# A nanobody against an Alcaligenes HIT family protein

Target, a HIT family protein from Alcaligenes: MSTHACPLCALKPDQWLWSGSGLQVLAVTDSPFPGYTRVIWQDHVAEMTDLSEEQRQHIMAAVYVVEQTQREQLGVAKINLAQFGNQVPHLHWHIIPRWKNDPFFPDSAWSPAPTRTEEQKQSWASHEQRLLEHVGEYQQALRTALEARFKH

Starting nanobody (VHH): QVQLQESGGGLVQPGGSLRLSCAASGRTIDRYSMSWFRQAPGKEREFVAVAGAFRSSTFYADSVQGRFTVSRDDAKNTVYLQMNSLKPEDTAVYYCAIGSFLEIPGEYLYWGQGTQVTVSA

Predicted complex (target, then binder):
């Protein structure tokens, strides 16, 4: 078993989509939701209320940049925002783009996937392929938006 | 409760091949990444390979790239590690580990007990 304490504290620069202003943004590439993205508070802090009001507004501003970019680029039906941390108590937000035909809709990513017909599976397979072809453009738009909001 | 059972280890000559299996029970693996790690005596456990759940994606440590192949059979709830062109430095206990797209990279929910691979003349 690894003696490595916190995997978020151990993130390396080649693992980030973007980093700045005490924040790290990470792409979640092996997921059922193309464009799924995390915003991480760089320092090891477990809860939102361990942060000052200003710090809470700071991390949420980044969450909203991610959400807005997903809405602009990925044709989402909904965005899911979640903060847990039971297994990794280091503050991180999940920003999950959702579509009405995605494999879990209308259920959360944490629940069992619904049973789907072959027509539903094919509808998603076609849609997912188009999304995956566009993820690089989404990520570049996101880096640009984060840079504009937080650098300088 | 998830249990992971590795098998297929053994003694093999340099240049030989082995195929490891990791059978999962208690949970289907179809939404989980499945990884292989190894630990030689006196060394830290190191990453070997991962089979992602959703994109037929695989990733390998530099030391095994081109020689090892990870694959999965979700219907059999099993992940495999095909090890070719084995070298003495591949000697280690090999562990399988299960992770989720919901977990942070490098964090694993469950680990197997390991299977010994020994490469020697």
């Amino acid at each position: 078993m690894s003696t490595h304490a916190c995997p978020l504290c151990a993130l390396k620069p080649d693992q980030w989509l973007w980093s700045g202003s005490g924040l790290q943004v990470l792409a979640v590439t092996d997921s059922p939701f193309p464009g799924y993205t995390r915003v991480i508070w760089q320092d090891h802090v477990a809860e939102m209320t361990d942060l000052s009001e200003e710090q809470r507004q700071h991390i949420m501003a980044a969450v909203y940049v991610v959400e807005q970019t997903q809405r602009e680029q990925l044709g989402v039906a909904k965005i899911n925002l979640a903060q847990f941390g039971n297994q990794v108590p280091h503050l991180h937000w999940h920003i999950i783009p959702r579509w009405k035909n995605d494999p879990f809709f209308p259920d959360s990513a944490w629940s069992p996937a619904p049973t789907r017909t072959e027509e539903q599976k094919q509808s998603w397979a076609s849609h997912e392929q188009r999304l995956l072809e566009h993820v690089g453009e989404y990520q570049q738009a996101l880096r640009t938006a984060l840079e504009a909001r937080f650098k300088h | 409760q998830v249990q992971l059972q590795e098998s297929g280890g053994g003694l093999v000559q340099p240049g030989g091949s082995l195929r490891l299996s990791c059978a999962a029970s208690g949970r289907t693996i179809d939404r989980y990444s499945m990884s292989w790690f190894r630990q030689a005596p006196g060394k830290e456990r190191e990453f070997v390979a991962v089979a992602g759940a959703f994109r037929s994606s695989t990733f390998y440590a530099d030391s095994v790239q081109g020689r090892f192949t990870v694959s999965r059979d979700d219907a059999k709830n099993t992940v495999y590690l095909q090890m070719n062109s084995l070298k003495p430095e591949d000697t280690a206990v090999y562990y399988c580990a299960i992770g989720s797209f919901l977990e942070i990279p490098g964090e694993y929910l469950y680990w197997g007990q390991g299977t010994q691979v020994t490469v020697s003349a």

The site on the target includes loop residues Thr29 to Pro32 and Ala109 to Pro112, strand residue Arg38, a nonpolar patch around Pro7, Leu8 and Val88, and helix residues Glu128 and Leu132. Numbering is sequential along each chain and follows no antibody scheme.

All structures and binding effects here are computational predictions, with no experimental measurement behind them. Each variant is built on and compared with the parent, the best design so far.

## The target's Asp30 loop and nonpolar patch

R31T+F54Y alters binder Arg31 in CDR1, which rests on target Pro112, and binder Phe54 in CDR2, which covers target Asp30, Ser31 and Pro32 and hydrogen-bonds to Asp30 through its backbone. Predicted binding is essentially unchanged, so the parent stays. Tyr54 keeps the phenylalanine's contacts, while Thr31 only grazes target Phe104 and Ala113. Either aromatic ring seems to suit position 54.

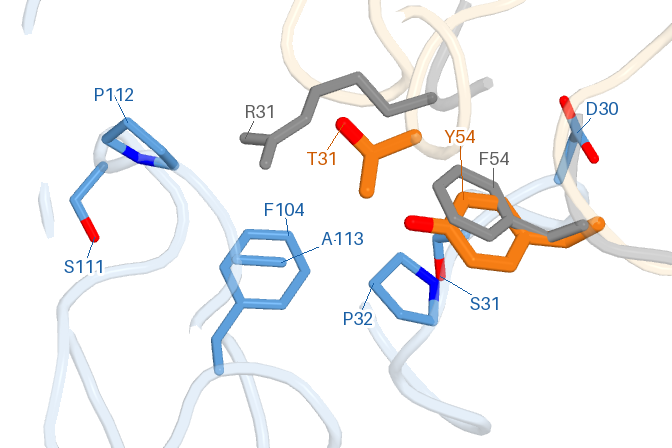
R31T+F54Y near target Asp30, Ser31, Pro32, Phe104 and Pro112, with old side chains gray, new ones orange and target residues blue. These views use one predicted model apiece and draw its polar contacts as dashes; some don't hold up in repeat predictions, and the text doesn't count them.

F54A removes that same ring from the target's Asp30 loop. For this binder, the mutation is predicted to hinder binding. No reliable pose emerges. Alanine can still offer a backbone hydrogen bond, so the lost packing is the likelier cause.

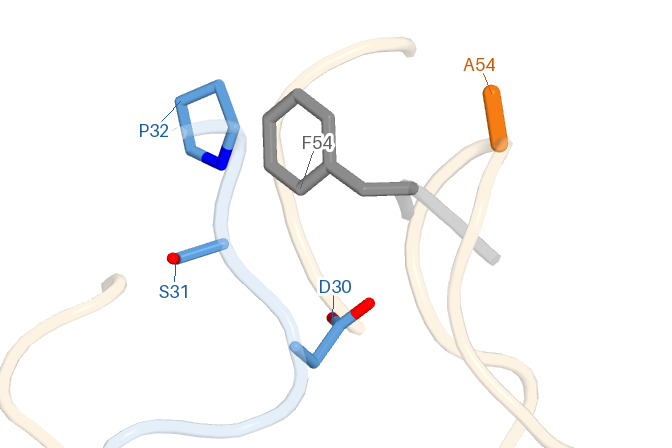
F54A laid onto the parent's pose, beside target Asp30, Ser31 and Pro32.

I104G strips a CDR3 side chain that contacts target Pro7, Leu8, Arg38, Val88 and His92. The variant is predicted to perform like the parent and is not kept. Gly104 only brushes target Arg38 and Val88, but binder Arg31 gains a hydrogen bond to the target's Ala109 backbone, and binder Arg55 and Glu103 pack against target Glu128 and Gln87, respectively. These gains may offset the loss.

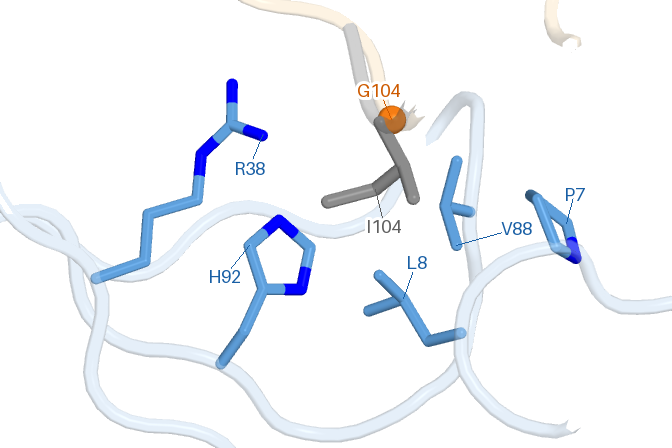
I104G among target Pro7, Leu8, Arg38, Val88 and His92.

## Contacts across the three CDRs

S33F+F101H replaces binder Ser33, which skims target Asp30, and binder Phe101, which packs against target Ser31, Pro32, Phe33, Tyr36 and Ala109 and makes a backbone hydrogen bond to Arg38. The predicted effect is a decrease in binding, and the complex cannot be placed with confidence. Histidine may be too polar for this surface, or the new phenylalanine too bulky.

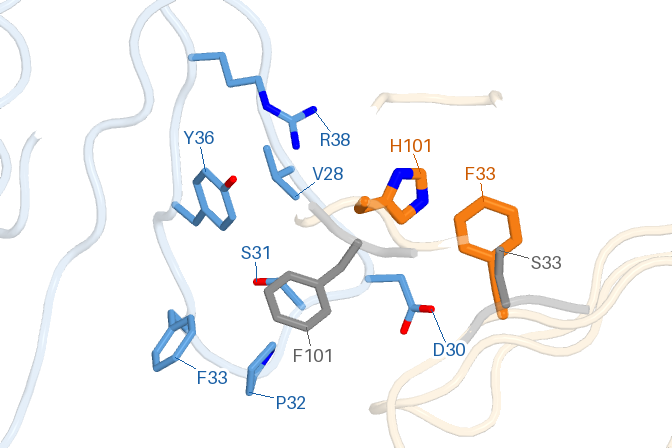
S33F+F101H near target Asp30, Ser31, Pro32, Phe33, Tyr36 and Arg38.

A53Y+S57K enlarges two CDR2 residues beside target Asp30: Ala53 bonds to it through the backbone, and Ser57 touches it lightly. The pair is predicted to hinder binding. The pose is uncertain; crowding of the target loop is plausible, but neither mutation is isolated.

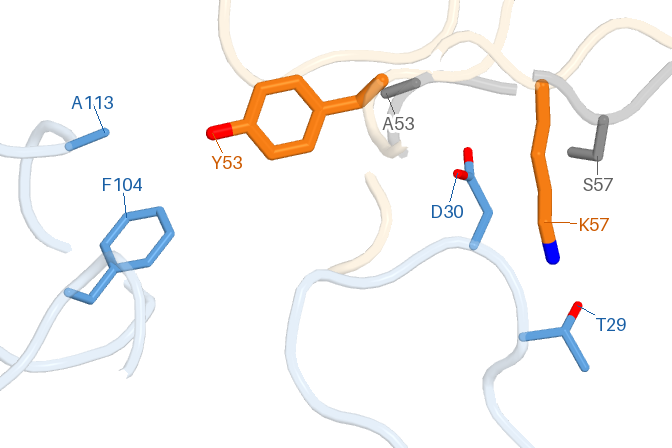
A53Y+S57K near target Thr29, Asp30, Phe104 and Ala113.

A53M+L102K changes Ala53 again, along with binder Leu102, which lies against target Ala109 and Trp110 and makes a backbone hydrogen bond to Arg38. This variant is predicted to underperform the parent and has no dependable pose. Lysine would bring positive charge to a nonpolar contact near target Arg38, though bulk at position 53 could also be responsible.

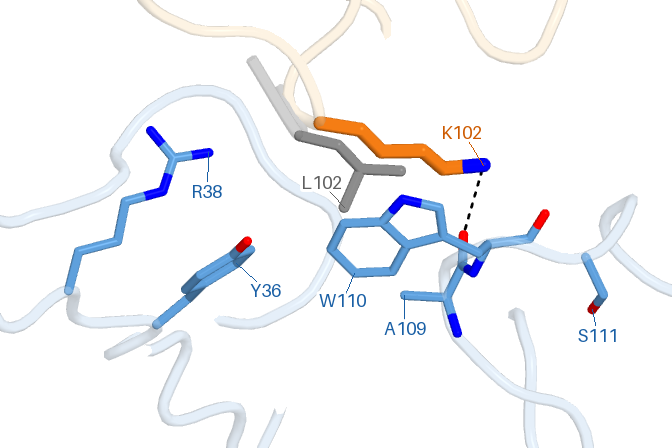
L102K near target Tyr36, Arg38, Ala109, Trp110 and Ser111.

R55N shortens a CDR2 arginine that hydrogen-bonds to the backbone of target Thr29 and Ser31, forms a salt bridge with Glu128 and leans on Leu132. Predicted binding falls, and the pose is unresolved. Asparagine probably lacks the reach and charge to link the target's loop and helix.

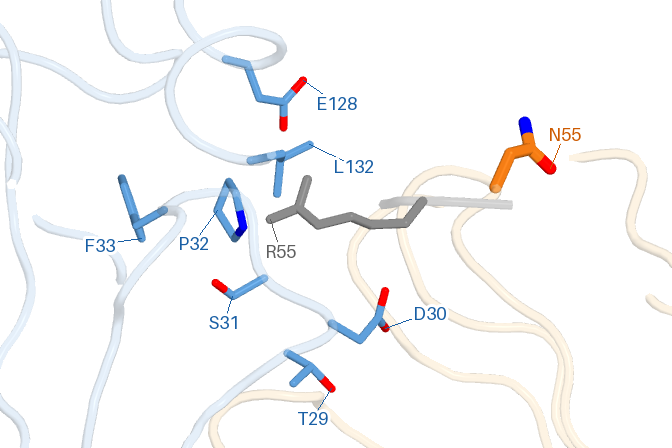
R55N laid onto the parent's pose, near target Thr29, Ser31, Glu128 and Leu132.

L109D places a charge at a CDR3 position with no lasting target contact. It is predicted to be binding-neutral and is not adopted. Binder Asp109 also stays clear of the target, which likely explains the tolerance, although binder Leu102 picks up target Tyr36.

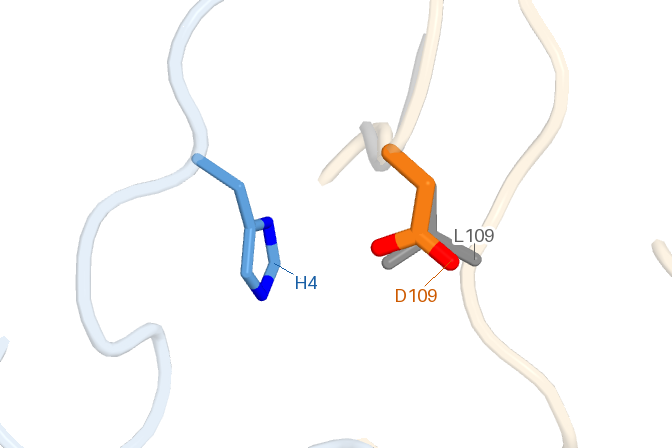
L109D near target His4, with the parent laid onto the new pose.

F54R+L109Q swaps the ring on the target's Asp30 loop for arginine and again changes the noncontacting binder Leu109. The variant is predicted to fall short of the parent, with no trustworthy pose. Since position 109 tolerates aspartate, loss of the ring is the stronger suspect, even though arginine could in principle pair with target Asp30.

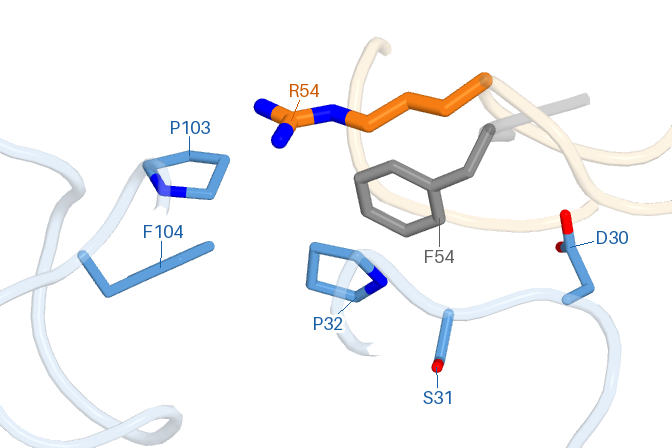
F54R laid onto the parent's pose, near target Asp30, Ser31, Pro32 and Phe104.

## The middle of CDR3

R31V+F101V shrinks binder Arg31, on target Pro112, and binder Phe101, between target Pro32 and Ala109. The computed change in binding is a decrease, and no clear pose is found. Threonine is tolerated at position 31 in R31T+F54Y, so suspicion falls on Val101, which may be too small to fill the ring's place.

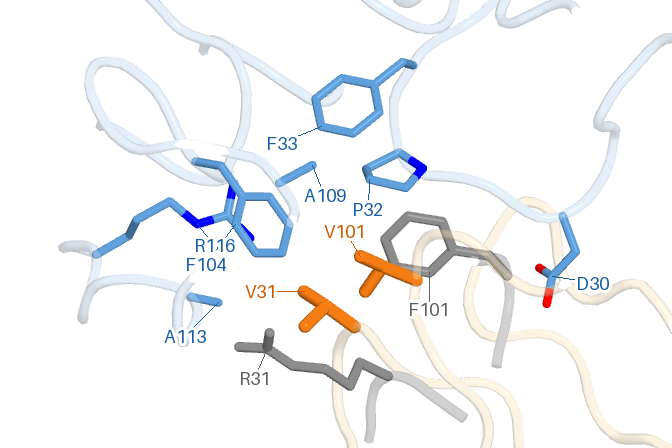
R31V+F101V near target Asp30, Pro32, Phe33, Phe104 and Ala109.

F101R+P105L replaces the same ring and binder Pro105, which contacts target Leu26. Together they are predicted to hinder binding, leaving the pose undefined. Arginine may fit poorly on a largely nonpolar surface, and losing proline may loosen CDR3.

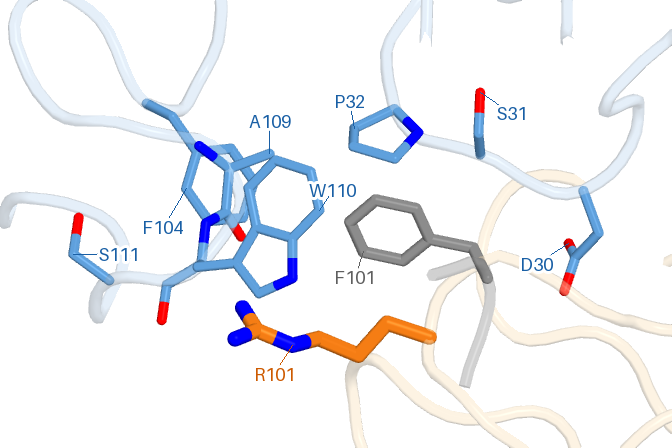
F101R laid onto the parent's pose, near target Ser31, Pro32, Ala109 and Trp110.

F101Y adds a hydroxyl to the ring that contacts target Ser31, Pro32, Phe33, Tyr36 and Ala109. The variant is predicted to outperform the parent and becomes the new parent. Tyr101 hydrogen-bonds to the target's Ala109 backbone and packs on Ala109 and Trp110, giving up the phenylalanine's other contacts. Binder Leu102 leaves target Ala109 for Ser31 and Tyr36, binder Arg31 also bonds to the Ala109 backbone, and binder Ile104 loses its packing on target Arg38. The hydroxyl probably supplies a polar anchor while the ring preserves nonpolar contact.

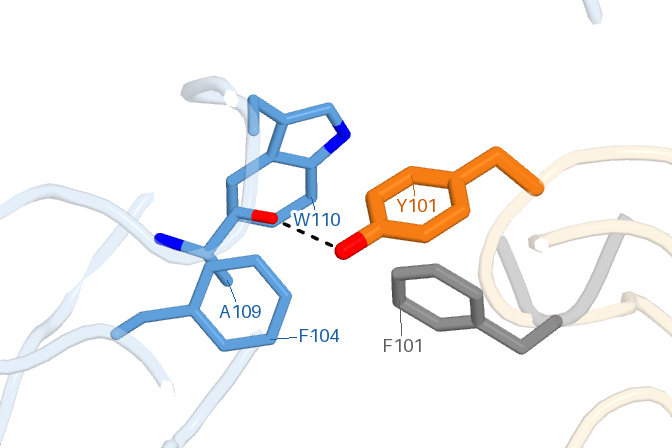
F101Y beside target Phe104, Ala109 and Trp110, with the previous parent laid onto the new pose.

S57T+E103G changes binder Ser57, at the edge of target Asp30, and binder Glu103, whose backbone bonds to target Arg38 while its carboxylate sits near Asp30. Predicted binding increases, and both mutations are carried forward with F101Y. Gly103 keeps the backbone bond, binder Ile104 regains target Arg38, and Thr57 still makes only slight contact. Relief of repulsion between like charges is a plausible reason, but neither mutation is tested alone.

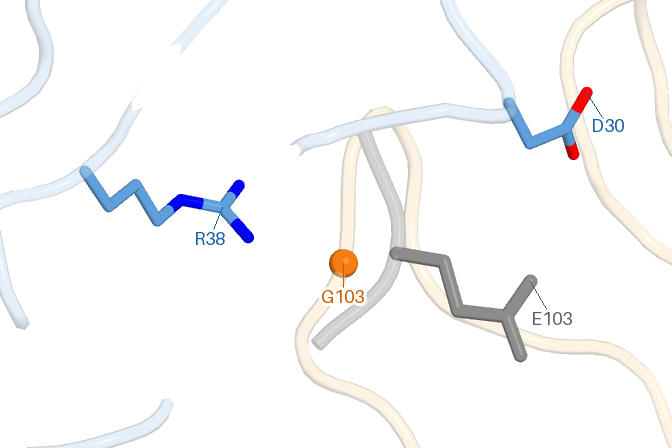
E103G beside target Asp30 and Arg38.

## CDR3 and the neighboring CDR2 ring

F54Y+I104G combines changes to binder Phe54, on target Asp30 through Pro32, and binder Ile104, now against target Pro7, Leu8, Arg38 and Val88. For this binder, the pair is predicted to hinder binding severely. Tyr54 retains its contacts, but Gly104 only grazes target Leu26, Ala27 and Arg38. Binder Leu102 and Gly103 lose their backbone bonds to target Arg38, and binder Pro105 leaves target Leu11. New contacts from binder Glu107 to target Leu8 and Arg38, and from binder Leu109 to target Gln87, apparently cannot make up for this disruption of CDR3.

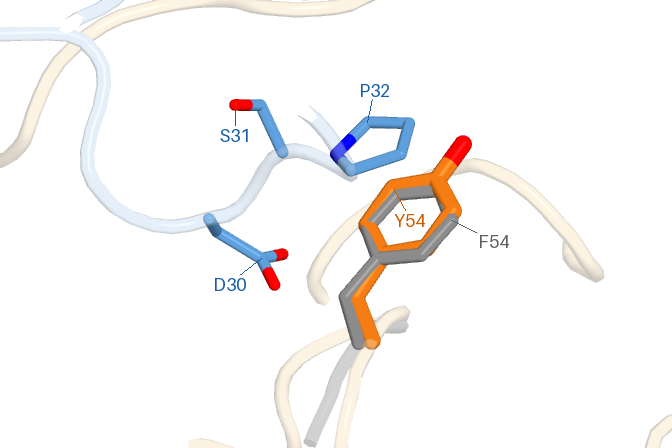
F54Y beside target Asp30, Ser31 and Pro32.

L102W enlarges a binder leucine that packs on target Ser31, Tyr36 and Trp110 and bonds through its backbone to Arg38. The variant is predicted to perform far below the parent. Trp102 keeps those contacts and adds target Pro32, Phe104 and Ala109. However, binder Tyr101 loses its packing on target Ala109, Ile104 on Pro7, and Pro105 on Leu11, while binder Glu107 moves onto Pro7. The indole seems to gain surface by displacing its neighbors.

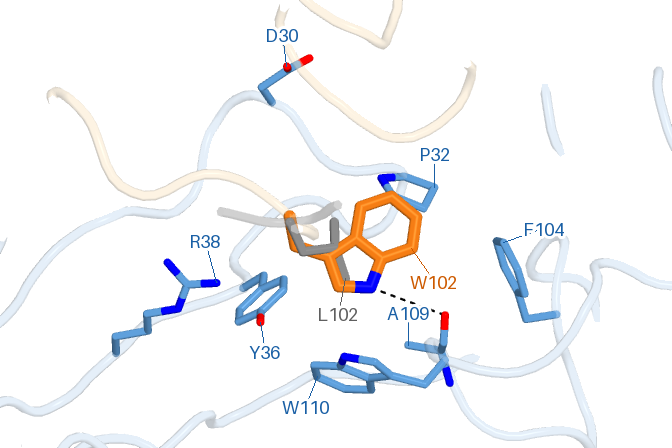
L102W among target Pro32, Tyr36, Arg38, Phe104, Ala109 and Trp110.

F54Y+S100K pairs the change on the target's Asp30 loop with one at binder Ser100, which has no persistent target contact. Predicted binding decreases. Tyr54 again preserves the ring's contacts, Lys100 just reaches target Gln87, and binder Ile104 loses its packing on target Arg38.

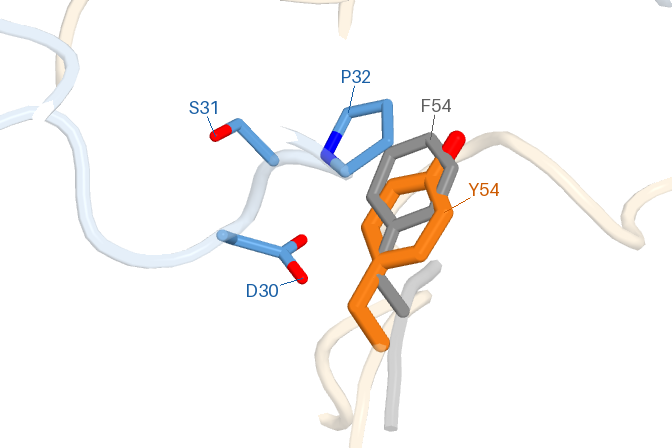
F54Y next to target Asp30, Ser31 and Pro32.

S100K alone changes only that noncontacting serine. It is predicted to hinder binding, so the lysine is enough to account for the preceding result. Lys100 again grazes target Gln87, and the contacts do not explain the penalty.

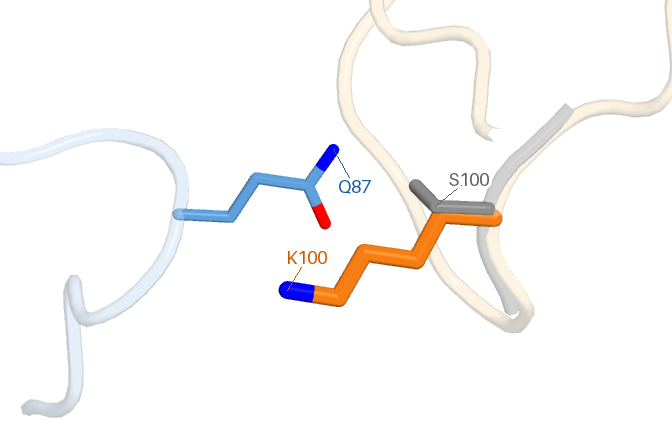
S100K beside target Gln87.

I104G alone removes the side chain from target Pro7, Leu8, Arg38 and Val88 in the current parent. The variant is predicted to underperform it by a wide margin. Once more, Gly104 makes only glancing contacts, binder Leu102 and Gly103 lose their bonds to target Arg38, and binder Pro105 leaves target Leu11. Binder Glu107 shifts onto target Pro7 and Leu8 and forms a salt bridge with Arg38. The same mutation is neutral in the starting design, so its cost depends on context. With glycine already at position 103, a second one may leave CDR3 too flexible.

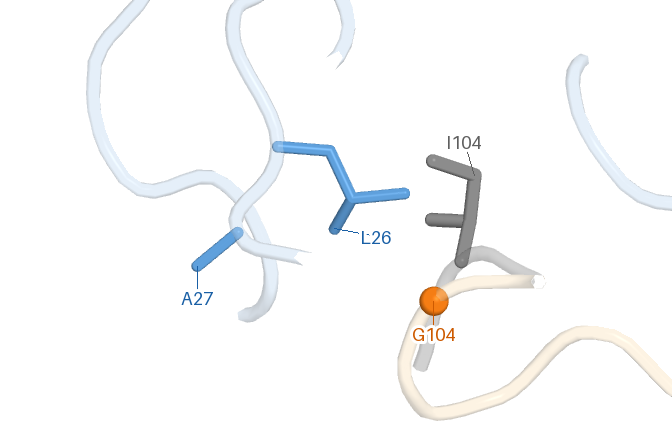
I104G near target Leu26 and Ala27, with the parent laid onto the new pose.

## The whole interface

The best design carries S57T+F101Y+E103G. It is predicted to bind far better than the starting nanobody, with moderate confidence in the modelled interface.

Final nanobody: QVQLQESGGGLVQPGGSLRLSCAASGRTIDRYSMSWFRQAPGKEREFVAVAGAFRSTTFYADSVQGRFTVSRDDAKNTVYLQMNSLKPEDTAVYYCAIGSYLGIPGEYLYWGQGTQVTVSA

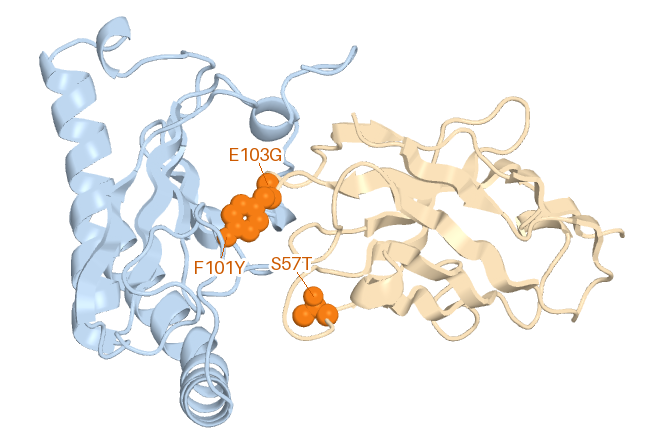
The final complex, with the target pale blue, the binder pale orange and side chains that differ from the start as orange spheres.

In CDR2, the predictions favor an aromatic ring at position 54 over target Asp30 to Pro32, and arginine at 55 to connect that loop with target Glu128. A small residue at 53 appears safer, although larger ones are tested only in pairs.

In CDR3, they favor tyrosine at 101 against target Ala109 and Trp110, and a moderately sized nonpolar residue such as leucine at 102. Glycine at 103, introduced together with Thr57, keeps negative charge away from target Asp30. In that setting, isoleucine at 104 is needed on the target's Pro7, Leu8 and Val88 patch, and the backbone at 102 and 103 should stay bonded to target Arg38.

The predictions disfavor removing the ring at binder position 54, shortening Arg55, placing lysine at 100 or tryptophan at 102, and putting glycine at both 103 and 104.